The target is 3-aminobutyryl-CoA ammonia lyase.

Target sequence: MKAVIRLRMSMHDAHYGGNLVDGARMLNLFGDVATELLIRHDGDEGLFRAYDSVEFLAPVYAGDYIEAVGEIVEVGNTSRKMKFEARKVIQSRPDINDSAAEVIDEPIVVCRASGTCVVPKDKQRNKR

Starting nanobody, numbered sequentially rather than by an antibody scheme: QLQLVESGGGLVQAGGSLRLSCTASGSAIIMGWFRQGPGKEREFVASIIVSNGRTYYVDSVKGRFTISRDNAKNTLYLQMNSLKSEDTAVYYCAAITPEGGRFKMHWGKGTRVTVSS

Backbone model:
């Protein structure tokens, strides 16, 4: 079971010279993906306990479309281990003109992460 | 506000070594190094998860660079060995902190490393 959030990076997301979006934005997207996975699996929003790994692989700019994907990869009694990947699927092309953009044929992985979430037994509502 | 102060950059001959330092004014959950070479985009170099010490490196620096942290001094290090001309860049310390239920990334001003042949 996978969950996906797709969105366009705004100028509000960019904080540095040029239109650069920082890596914490990707971690916040993964948190939202994780919450959806927990709702679907357990019927509870749960807690994001910790990131176990984070790799920042490519820059993200305002106007880029990001697809954040997550998946539960291990289910314990209360723990849910997850993997995440964020991909740039559309990029702006201001080098061509001020409104140019393109679909990227082979999406660019911009961030990978893994983490652990928790849902207490008394809050697990779905029969699995 | 988290402050990050880098030091240790300079001019070094190819094959040489440098050690970068970054002192943080407060706590972070992840710290790391990025670099920006002439005419290039800023790229990831290395990171460390503060709570468990787990490290990650870009392939081009594996075996040559070592990231580490002194918990007592809240100081991040990058030991750079076997330096190559393509390592010439401004090196930025970065940190991620929790803020209002979300995360925020902080950057230092950078320290320049020049590797001469």
């Amino acid at each position: 079971m996978k969950a996906v959030i797709r969105l366009r990076m705004s100028m509000h997301d960019a904080h540095y010279g040029g239109n650069l979006v920082d890596g914490a934005r990707m971690l916040n997207l993964f948190g939202d993906v994780a919450t959806e996975l927990l709702i679907r699996h357990d019927g509870d929003e749960g807690l994001f306990r910790a990131y176990d790994s984070v790799e920042f692989l490519a820059p993200v700019y305002a106007g880029d479309y990001i697809e954040a994907v997550g998946e539960i990869v291990e289910v314990g009694n209360t723990s849910r281990k997850m993997k995440f990947e964020a991909r740039k699927v559309i990029q702006s092309r201001p080098d061509i003109n001020d409104s140019a953009a393109e679909v990227i044929d082979e999406p660019i992985v911009v961030c990978r992460a893994s983490g652990t979430c928790v849902v207490p037994k008394d809050k697990q509502r779905n029969k699995r | 506000q988290l402050q990050l102060v880098e030091s240790g950059g300079g001019l070094v001959q190819a094959g040489g070594s440098l050690r970068l330092s970054c002192t943080a004014s407060g706590s972070a959950i992840i710290m790391g190094w990025f670099r920006q070479g002439p005419g290039k985009e800023r790229e990831f170099v290395a990171s460390i998860i503060v709570s468990n010490g787990r490290t990650y490196y870009v392939d081009s620096v594996k075996g040559r660079f070592t990231i580490s942290r002194d918990n007592a001094k809240n100081t991040l290090y990058l030991q750079m060995n076997s330096l190559k001309s393509e390592d010439t860049a401004v090196y930025y310390c970065a940190a991620i902190t929790p803020e209002g239920g979300r995360f925020k990334m902080h950057w230092g001003k950078g320290t320049r490393v020049t590797v001469s042949s």

Every structure and every effect on binding described here comes from computation, not from an experiment.

## Candidate 1: Ile49Leu/Met105Gln

Is Ile49Leu/Met105Gln bad news for binding? No, it is very good news: predicted binding rises sharply. The starting nanobody has no reliable placement on the target, whereas this candidate settles into one. Binder Leu49 rests against target Asp52, while binder Gln105 lies against target Asp22 and hydrogen-bonds to the backbone of Gly23 and Ala24, at the start of a helix.

Glutamine's amide offers hydrogen bonding that methionine lacks, which may help, but the mutations arrive together and neither can take the credit alone. Both are carried forward.

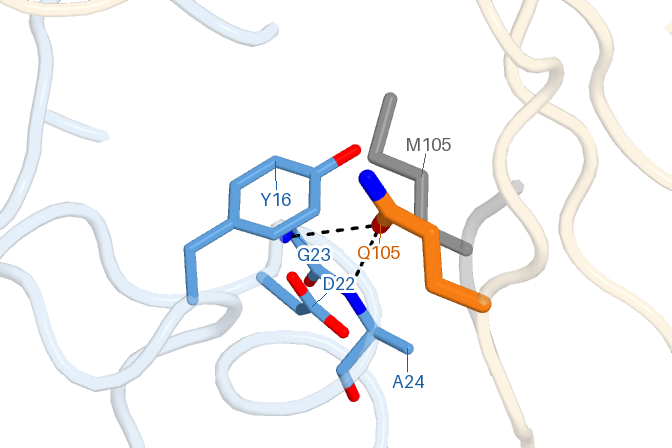
Met105Gln, with the old side chain in gray, the new one in orange, and target Tyr16, Asp22, Gly23 and Ala24 in blue. Throughout, dashed lines are the polar contacts of just the one model drawn; the discussion ignores those that don't recur across predictions.

## Candidate 2: Gln105His

How would you describe the impact of Gln105His on binding? Strongly negative, the prediction says. In the best design so far, glutamine reaches the backbone of target Gly23 and Ala24; with histidine, the binder can no longer be placed with confidence. Histidine can form hydrogen bonds too, but its rigid ring probably cannot present them where the flexible amide does. Gln105 stays.

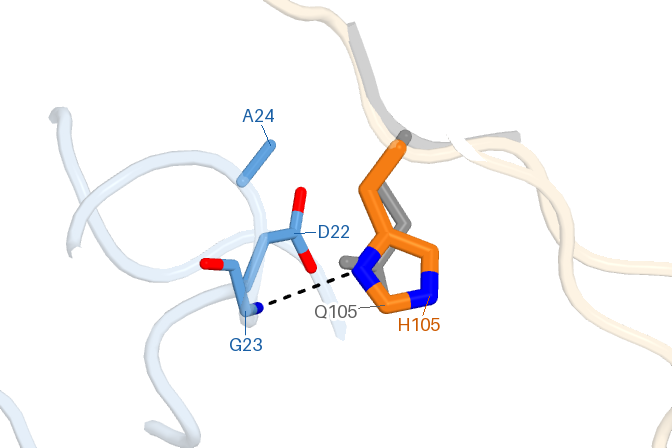
Gln105His beside target Asp22, Gly23 and Ala24.

## Candidate 3: Phe103Asn

Which direction does affinity move with Phe103Asn? Steeply downward, as modelled. Binder Phe103 nestles against target Leu27, Asn28 and Tyr51, and its backbone hydrogen-bonds to Asn28. The asparagine variant finds no dependable binding position. A small polar side chain presumably cannot replace the broad nonpolar face of the ring, and Phe103 is kept.

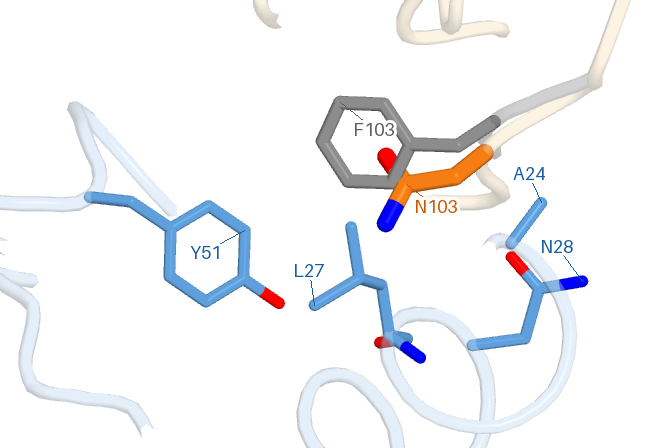
Phe103Asn among target Ala24, Leu27, Asn28 and Tyr51.

## Candidate 4: Leu49Val

Is Leu49Val bad news for binding? Yes, predicted binding suffers badly. Leucine sits against target Asp52, whereas valine only grazes target Val54. Both side chains are hydrophobic, but valine is a carbon shorter and appears to lack the reach to meet this target strand. Leu49 remains.

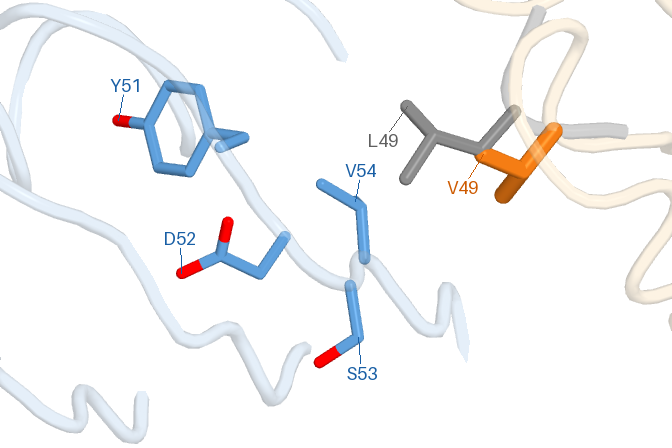
Leu49Val facing target Tyr51, Asp52, Ser53 and Val54.

## Candidate 5: Phe103His

What is the impact of Phe103His on binding? Very negative, by the computed result. Phenylalanine's fit against target Leu27, Asn28 and Tyr51 gives way to a complex with no trustworthy arrangement. Histidine keeps a flat ring but is smaller and more polar, which suggests that aromatic character alone does not satisfy this patch. The mutation is dropped.

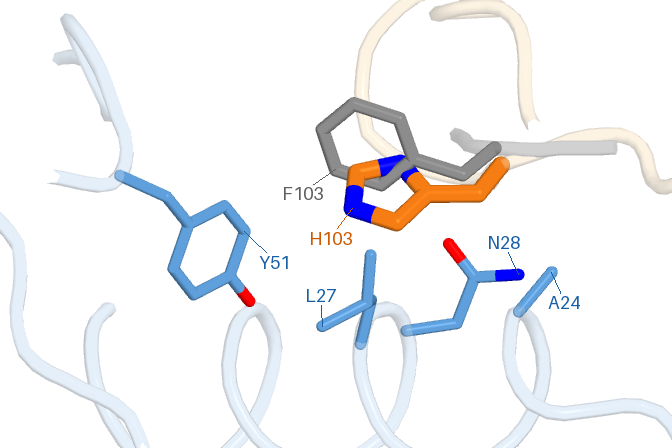
Phe103His laid onto the earlier design's pose, with target Ala24, Leu27, Asn28 and Tyr51.

## Candidate 6: Asn52Asp

Which way does affinity go with Asn52Asp? Far downward, in the prediction. Binder Asn52 hydrogen-bonds to the backbone of the target's Asp52, which happens to share its number. The new aspartate hardly meets that residue, and binder Leu49 loses its packing there too.

Aspartate has nearly the same shape as asparagine, but its side chain lacks a hydrogen-bond donor and brings a negative charge toward an acidic residue. Either difference could account for the loss. Asn52 is retained.

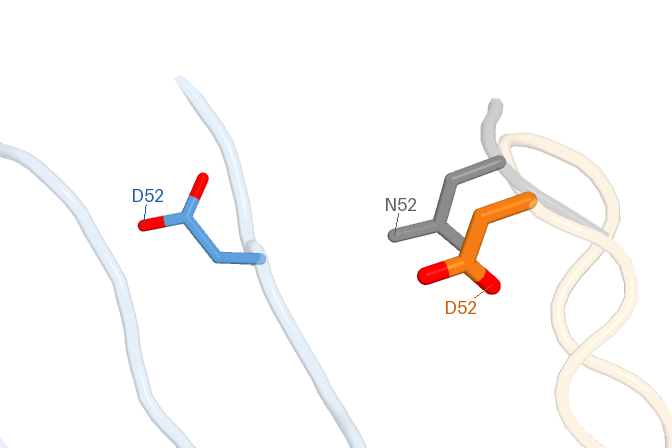
Binder mutation Asn52Asp next to the target's Asp52.

## Candidate 7: Arg54Tyr

Does Arg54Tyr spell trouble for binding? No, predicted binding improves. Arginine leans on target Ser53; tyrosine keeps that contact and also lies against target Glu55, forming a hydrogen bond with it. A firm ring tipped with a hydroxyl seems to suit this strand better than a flexible charged chain.

Other contacts shift as well. Binder Glu41 gains a hydrogen bond to target Tyr61, binder Tyr56 trades target Val54 for Leu57, and binder Ile96 loses its packing against target Phe56. Tyr54 joins the best design so far.

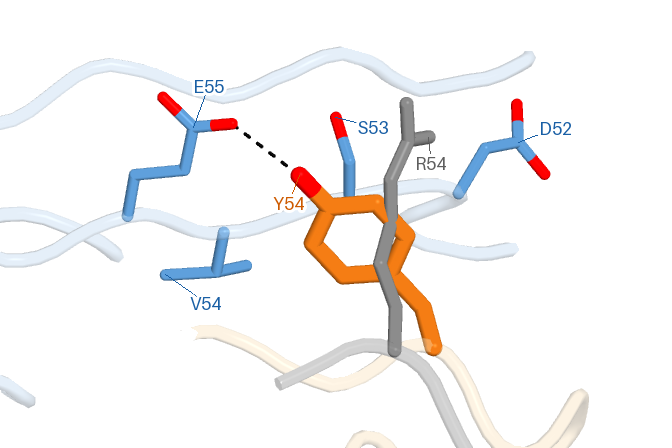
Arg54Tyr along target Asp52, Ser53, Val54 and Glu55.

## Candidate 8: Tyr54Asn

How would you describe the effect of Tyr54Asn on binding? Negative, as computed. Asparagine merely brushes target Asp52, giving up tyrosine's contact with Ser53 and Glu55, hydrogen bond included. Binder Tyr56 also slips from target Leu57 back to Val54. A polar group on so short a side chain probably cannot reach Glu55, and Tyr54 stays.

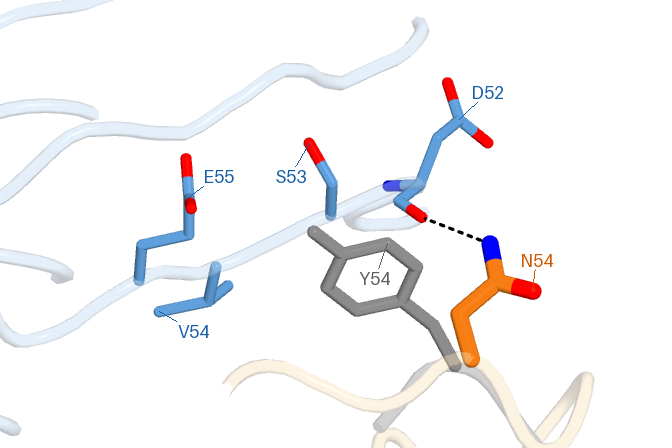
Tyr54Asn with the target stretch from Asp52 to Glu55.

## Candidate 9: Ile96Val

Where does affinity head with Ile96Val? Sharply downward, according to the model. Binder Ile96 presses against Ala24 and Leu27 on the target helix, and with valine no convincing complex emerges. The two side chains differ by a single carbon, so close nonpolar filling seems to matter here. Ile96 is kept.

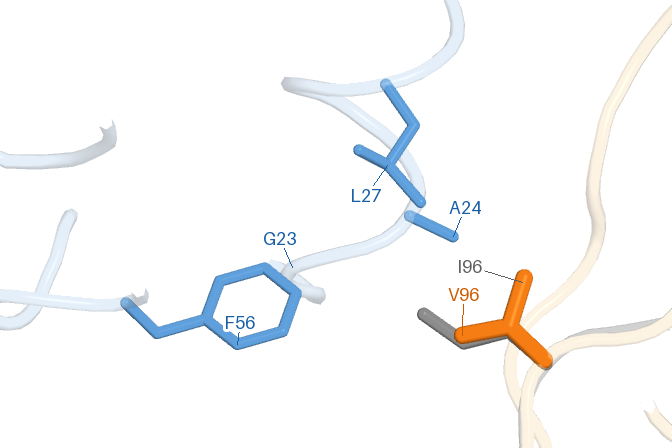
Ile96Val near target Gly23, Ala24, Leu27 and Phe56.

## Candidate 10: Phe103Trp/Gln105His

Is Phe103Trp/Gln105His bad news for binding? Yes, predicted binding falls a long way. The best design so far sets Phe103 against target Leu27, Asn28 and Tyr51, and Gln105 against the start of the helix, but this variant has no reliable placement. Gln105His already caused such a loss alone, so the result says little about whether the larger tryptophan would fit. Neither mutation is adopted.

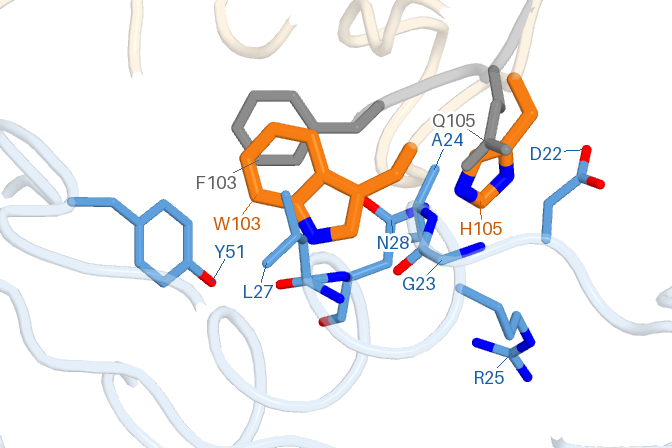
Phe103Trp/Gln105His laid onto the earlier design's pose, with target residues including Asp22, Ala24, Leu27, Asn28 and Tyr51.

## Candidate 11: Tyr56His

What impact does Tyr56His have on binding? A positive one, the prediction says. Tyrosine contacts target Glu55 and Leu57. Histidine stays against Glu55, settles onto target Phe56 and hydrogen-bonds to that residue's backbone. The smaller ring plausibly places a nitrogen where the strand can use it.

Binder Glu41 loses its packing and hydrogen bond with target Tyr61, so that contact appears dispensable. His56 is carried forward.

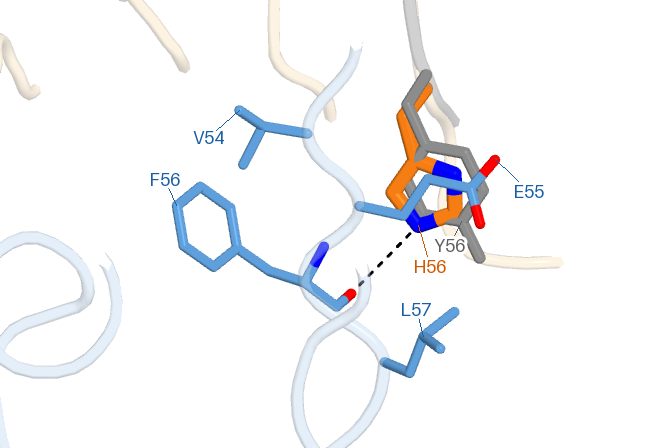
Tyr56His beside target Val54, Glu55, Phe56 and Leu57.

## Candidate 12: Tyr54Lys/His56Tyr

Which direction does affinity move with Tyr54Lys/His56Tyr? Far downward, as modelled. Lys54 only skims target Asp52 and Ser53, and Tyr56 scarcely reaches target Glu55, so the hydrogen bonds from both positions disappear. Binder Leu49 also comes away from target Tyr51.

New packing by binder Ile30, Phe34 and Glu41, on target Phe56, Leu20 and Tyr61 respectively, does not make up the difference. His56Tyr undoes an earlier gain, and the lysine may add to the damage. Tyr54 and His56 both remain.

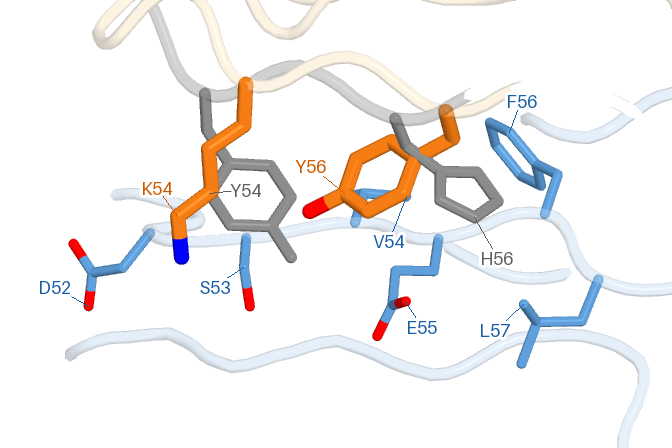
Tyr54Lys/His56Tyr along the target segment from Asp52 to Leu57.

## Candidate 13: Ser47Phe

Does Ser47Phe hurt binding? Yes, computed binding drops steeply. Serine makes only glancing contact with target Val54 and Phe56. Phenylalanine does pack against Phe56, but binder Leu49 loses its hold on target Tyr51. The added bulk may disturb the neighboring fit by more than the new contact is worth. Ser47 stays.

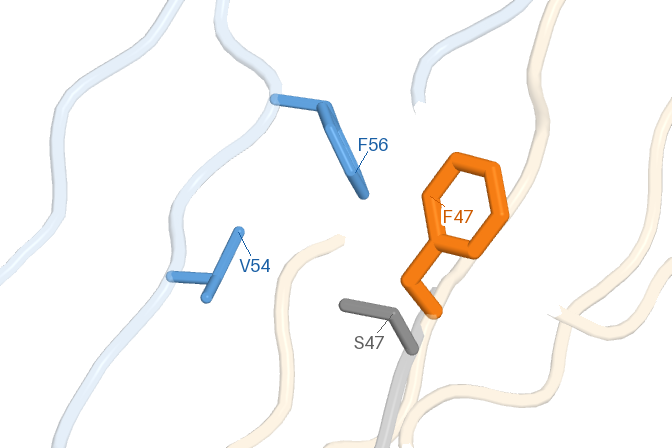
Ser47Phe opposite target Val54 and Phe56.

## Candidate 14: Ser47Asn/Arg102Phe

How would you describe the impact of Ser47Asn/Arg102Phe? Strongly negative for predicted binding. Asn47 gains a hydrogen bond to the backbone of target Val54, which serine hardly touches. However, Arg102's salt bridge to target Asp32 and its packing against Asn28 give way to a phenylalanine that just brushes Asn28. Binder Tyr54 also loses its hydrogen bond to target Glu55.

Removing arginine ends a close approach to the similarly charged target Arg25, yet the losses evidently outweigh the gains. The missing salt bridge is a plausible cause, though neither mutation is tested alone. Both are discarded.

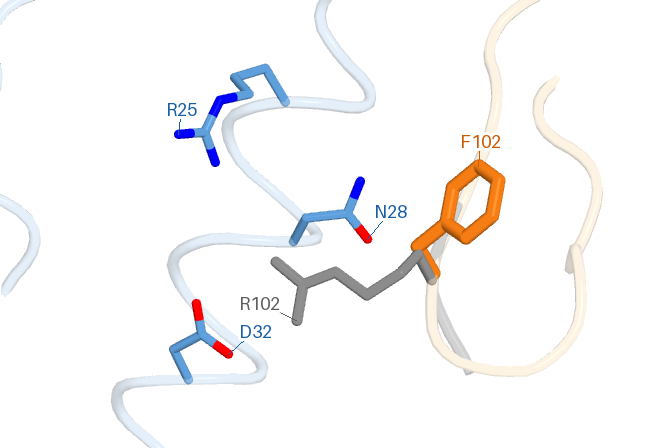
Arg102Phe with target Arg25, Asn28 and Asp32.

## Candidate 15: Leu49Val

Which way does affinity move with Leu49Val, now that the binder carries Tyr54 and His56? Steeply downward, in the prediction. Leucine here rests on target Tyr51 and Asp52, while valine makes only faint contact along the strand from Tyr51 to Val54. A large loss in both backgrounds supports the idea that this position needs leucine's reach, and Leu49 is retained.

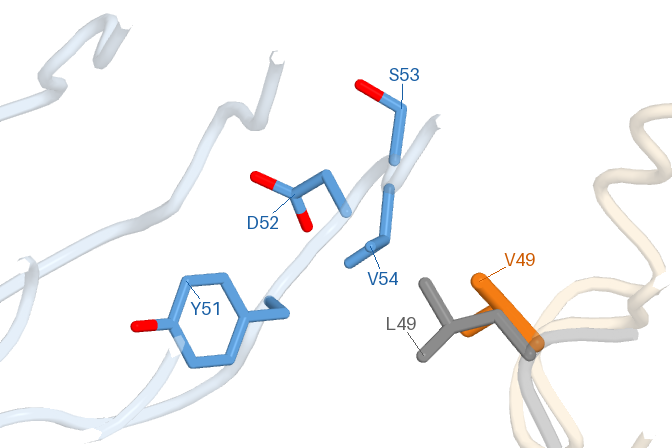
Leu49Val beside the target strand from Tyr51 to Val54.

## Candidate 16: Asn52Tyr

Is Asn52Tyr bad news for binding? Yes, binding is expected to suffer greatly. Asparagine hydrogen-bonds to the backbone of target Asp52, and replacing it with tyrosine leaves the binder's position uncertain. The bulky ring probably cannot reproduce the compact amide's bond, an interaction that aspartate also loses. Asn52 stays.

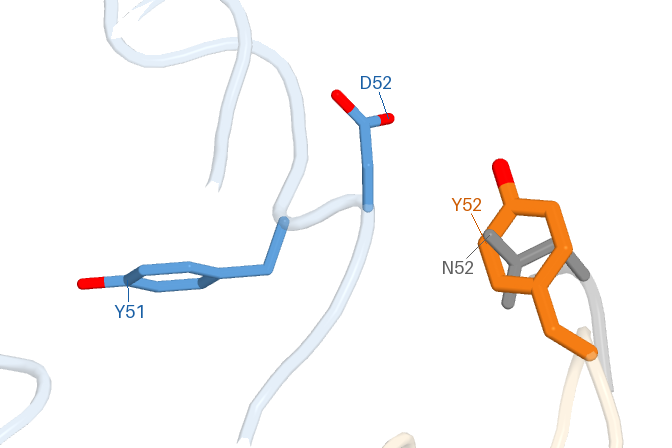
Asn52Tyr near target Tyr51 and Asp52.

## Candidate 17: Ile96Val

What is the impact of Ile96Val with His56 in the binder? Negative, as computed. This time the complex remains well defined, and valine keeps the contact with target Ala24 but loses the one with Leu27. The penalty is milder than before, and it suggests that isoleucine's extra carbon lets it span both helix residues. Ile96 is kept.

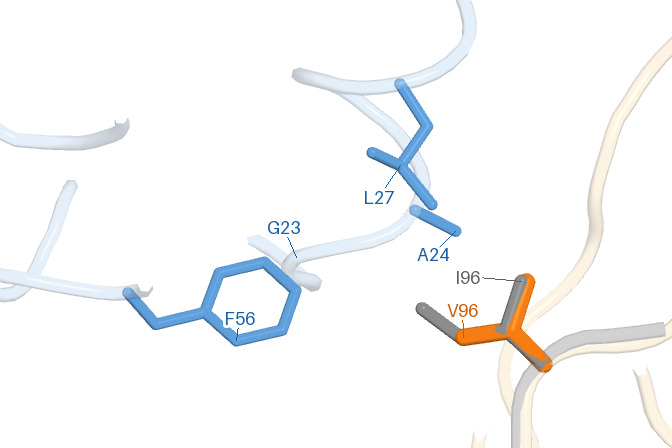
Ile96Val with target Gly23, Ala24, Leu27 and Phe56.

## The best design overall

The best design is candidate 11, which carries Ile49Leu/Arg54Tyr/Tyr56His/Met105Gln. It is predicted to bind far better than the starting nanobody, with a confidently modelled interface.

Final sequence: QLQLVESGGGLVQAGGSLRLSCTASGSAIIMGWFRQGPGKEREFVASILVSNGYTHYVDSVKGRFTISRDNAKNTLYLQMNSLKSEDTAVYYCAAITPEGGRFKQHWGKGTRVTVSS

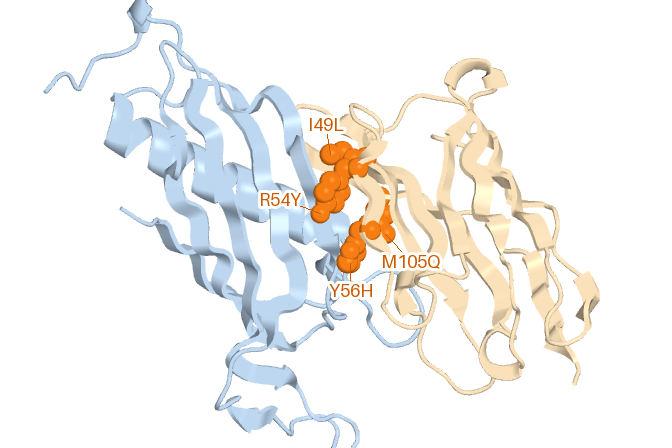
The whole final complex, with the target in pale blue, the binder in pale orange, and side chains that differ from the start as orange spheres.

## What this target wants from a binder

Along the target strand from Tyr51 to Phe56, the predictions favor close packing combined with well-placed hydrogen bonds. Binder position 49 does best with leucine's reach, and position 54 with a tyrosine that lies along the strand and bonds to target Glu55. Binder Asn52 and His56 supply compact polar groups that meet the target backbone.

Around the target helix, they favor isoleucine at binder position 96 against Ala24 and Leu27, phenylalanine at 103 against Leu27, Asn28 and Tyr51, and glutamine at 105 for the backbone of Gly23 and Ala24. Binder Arg102 pairs with target Asp32 and looks worth keeping, although it is never changed alone. Binder Ile30, Arg42, Phe44 and Trp107 also contact the target, but their preferences are untested.

The predictions argue against shortening the side chains at 49, 54 and 96, putting a small or polar residue at 103, and replacing the amides at 52 and 105 with the rings or acid tried here. They also disfavor a bulky ring at 47, where a new contact comes at the expense of an existing one.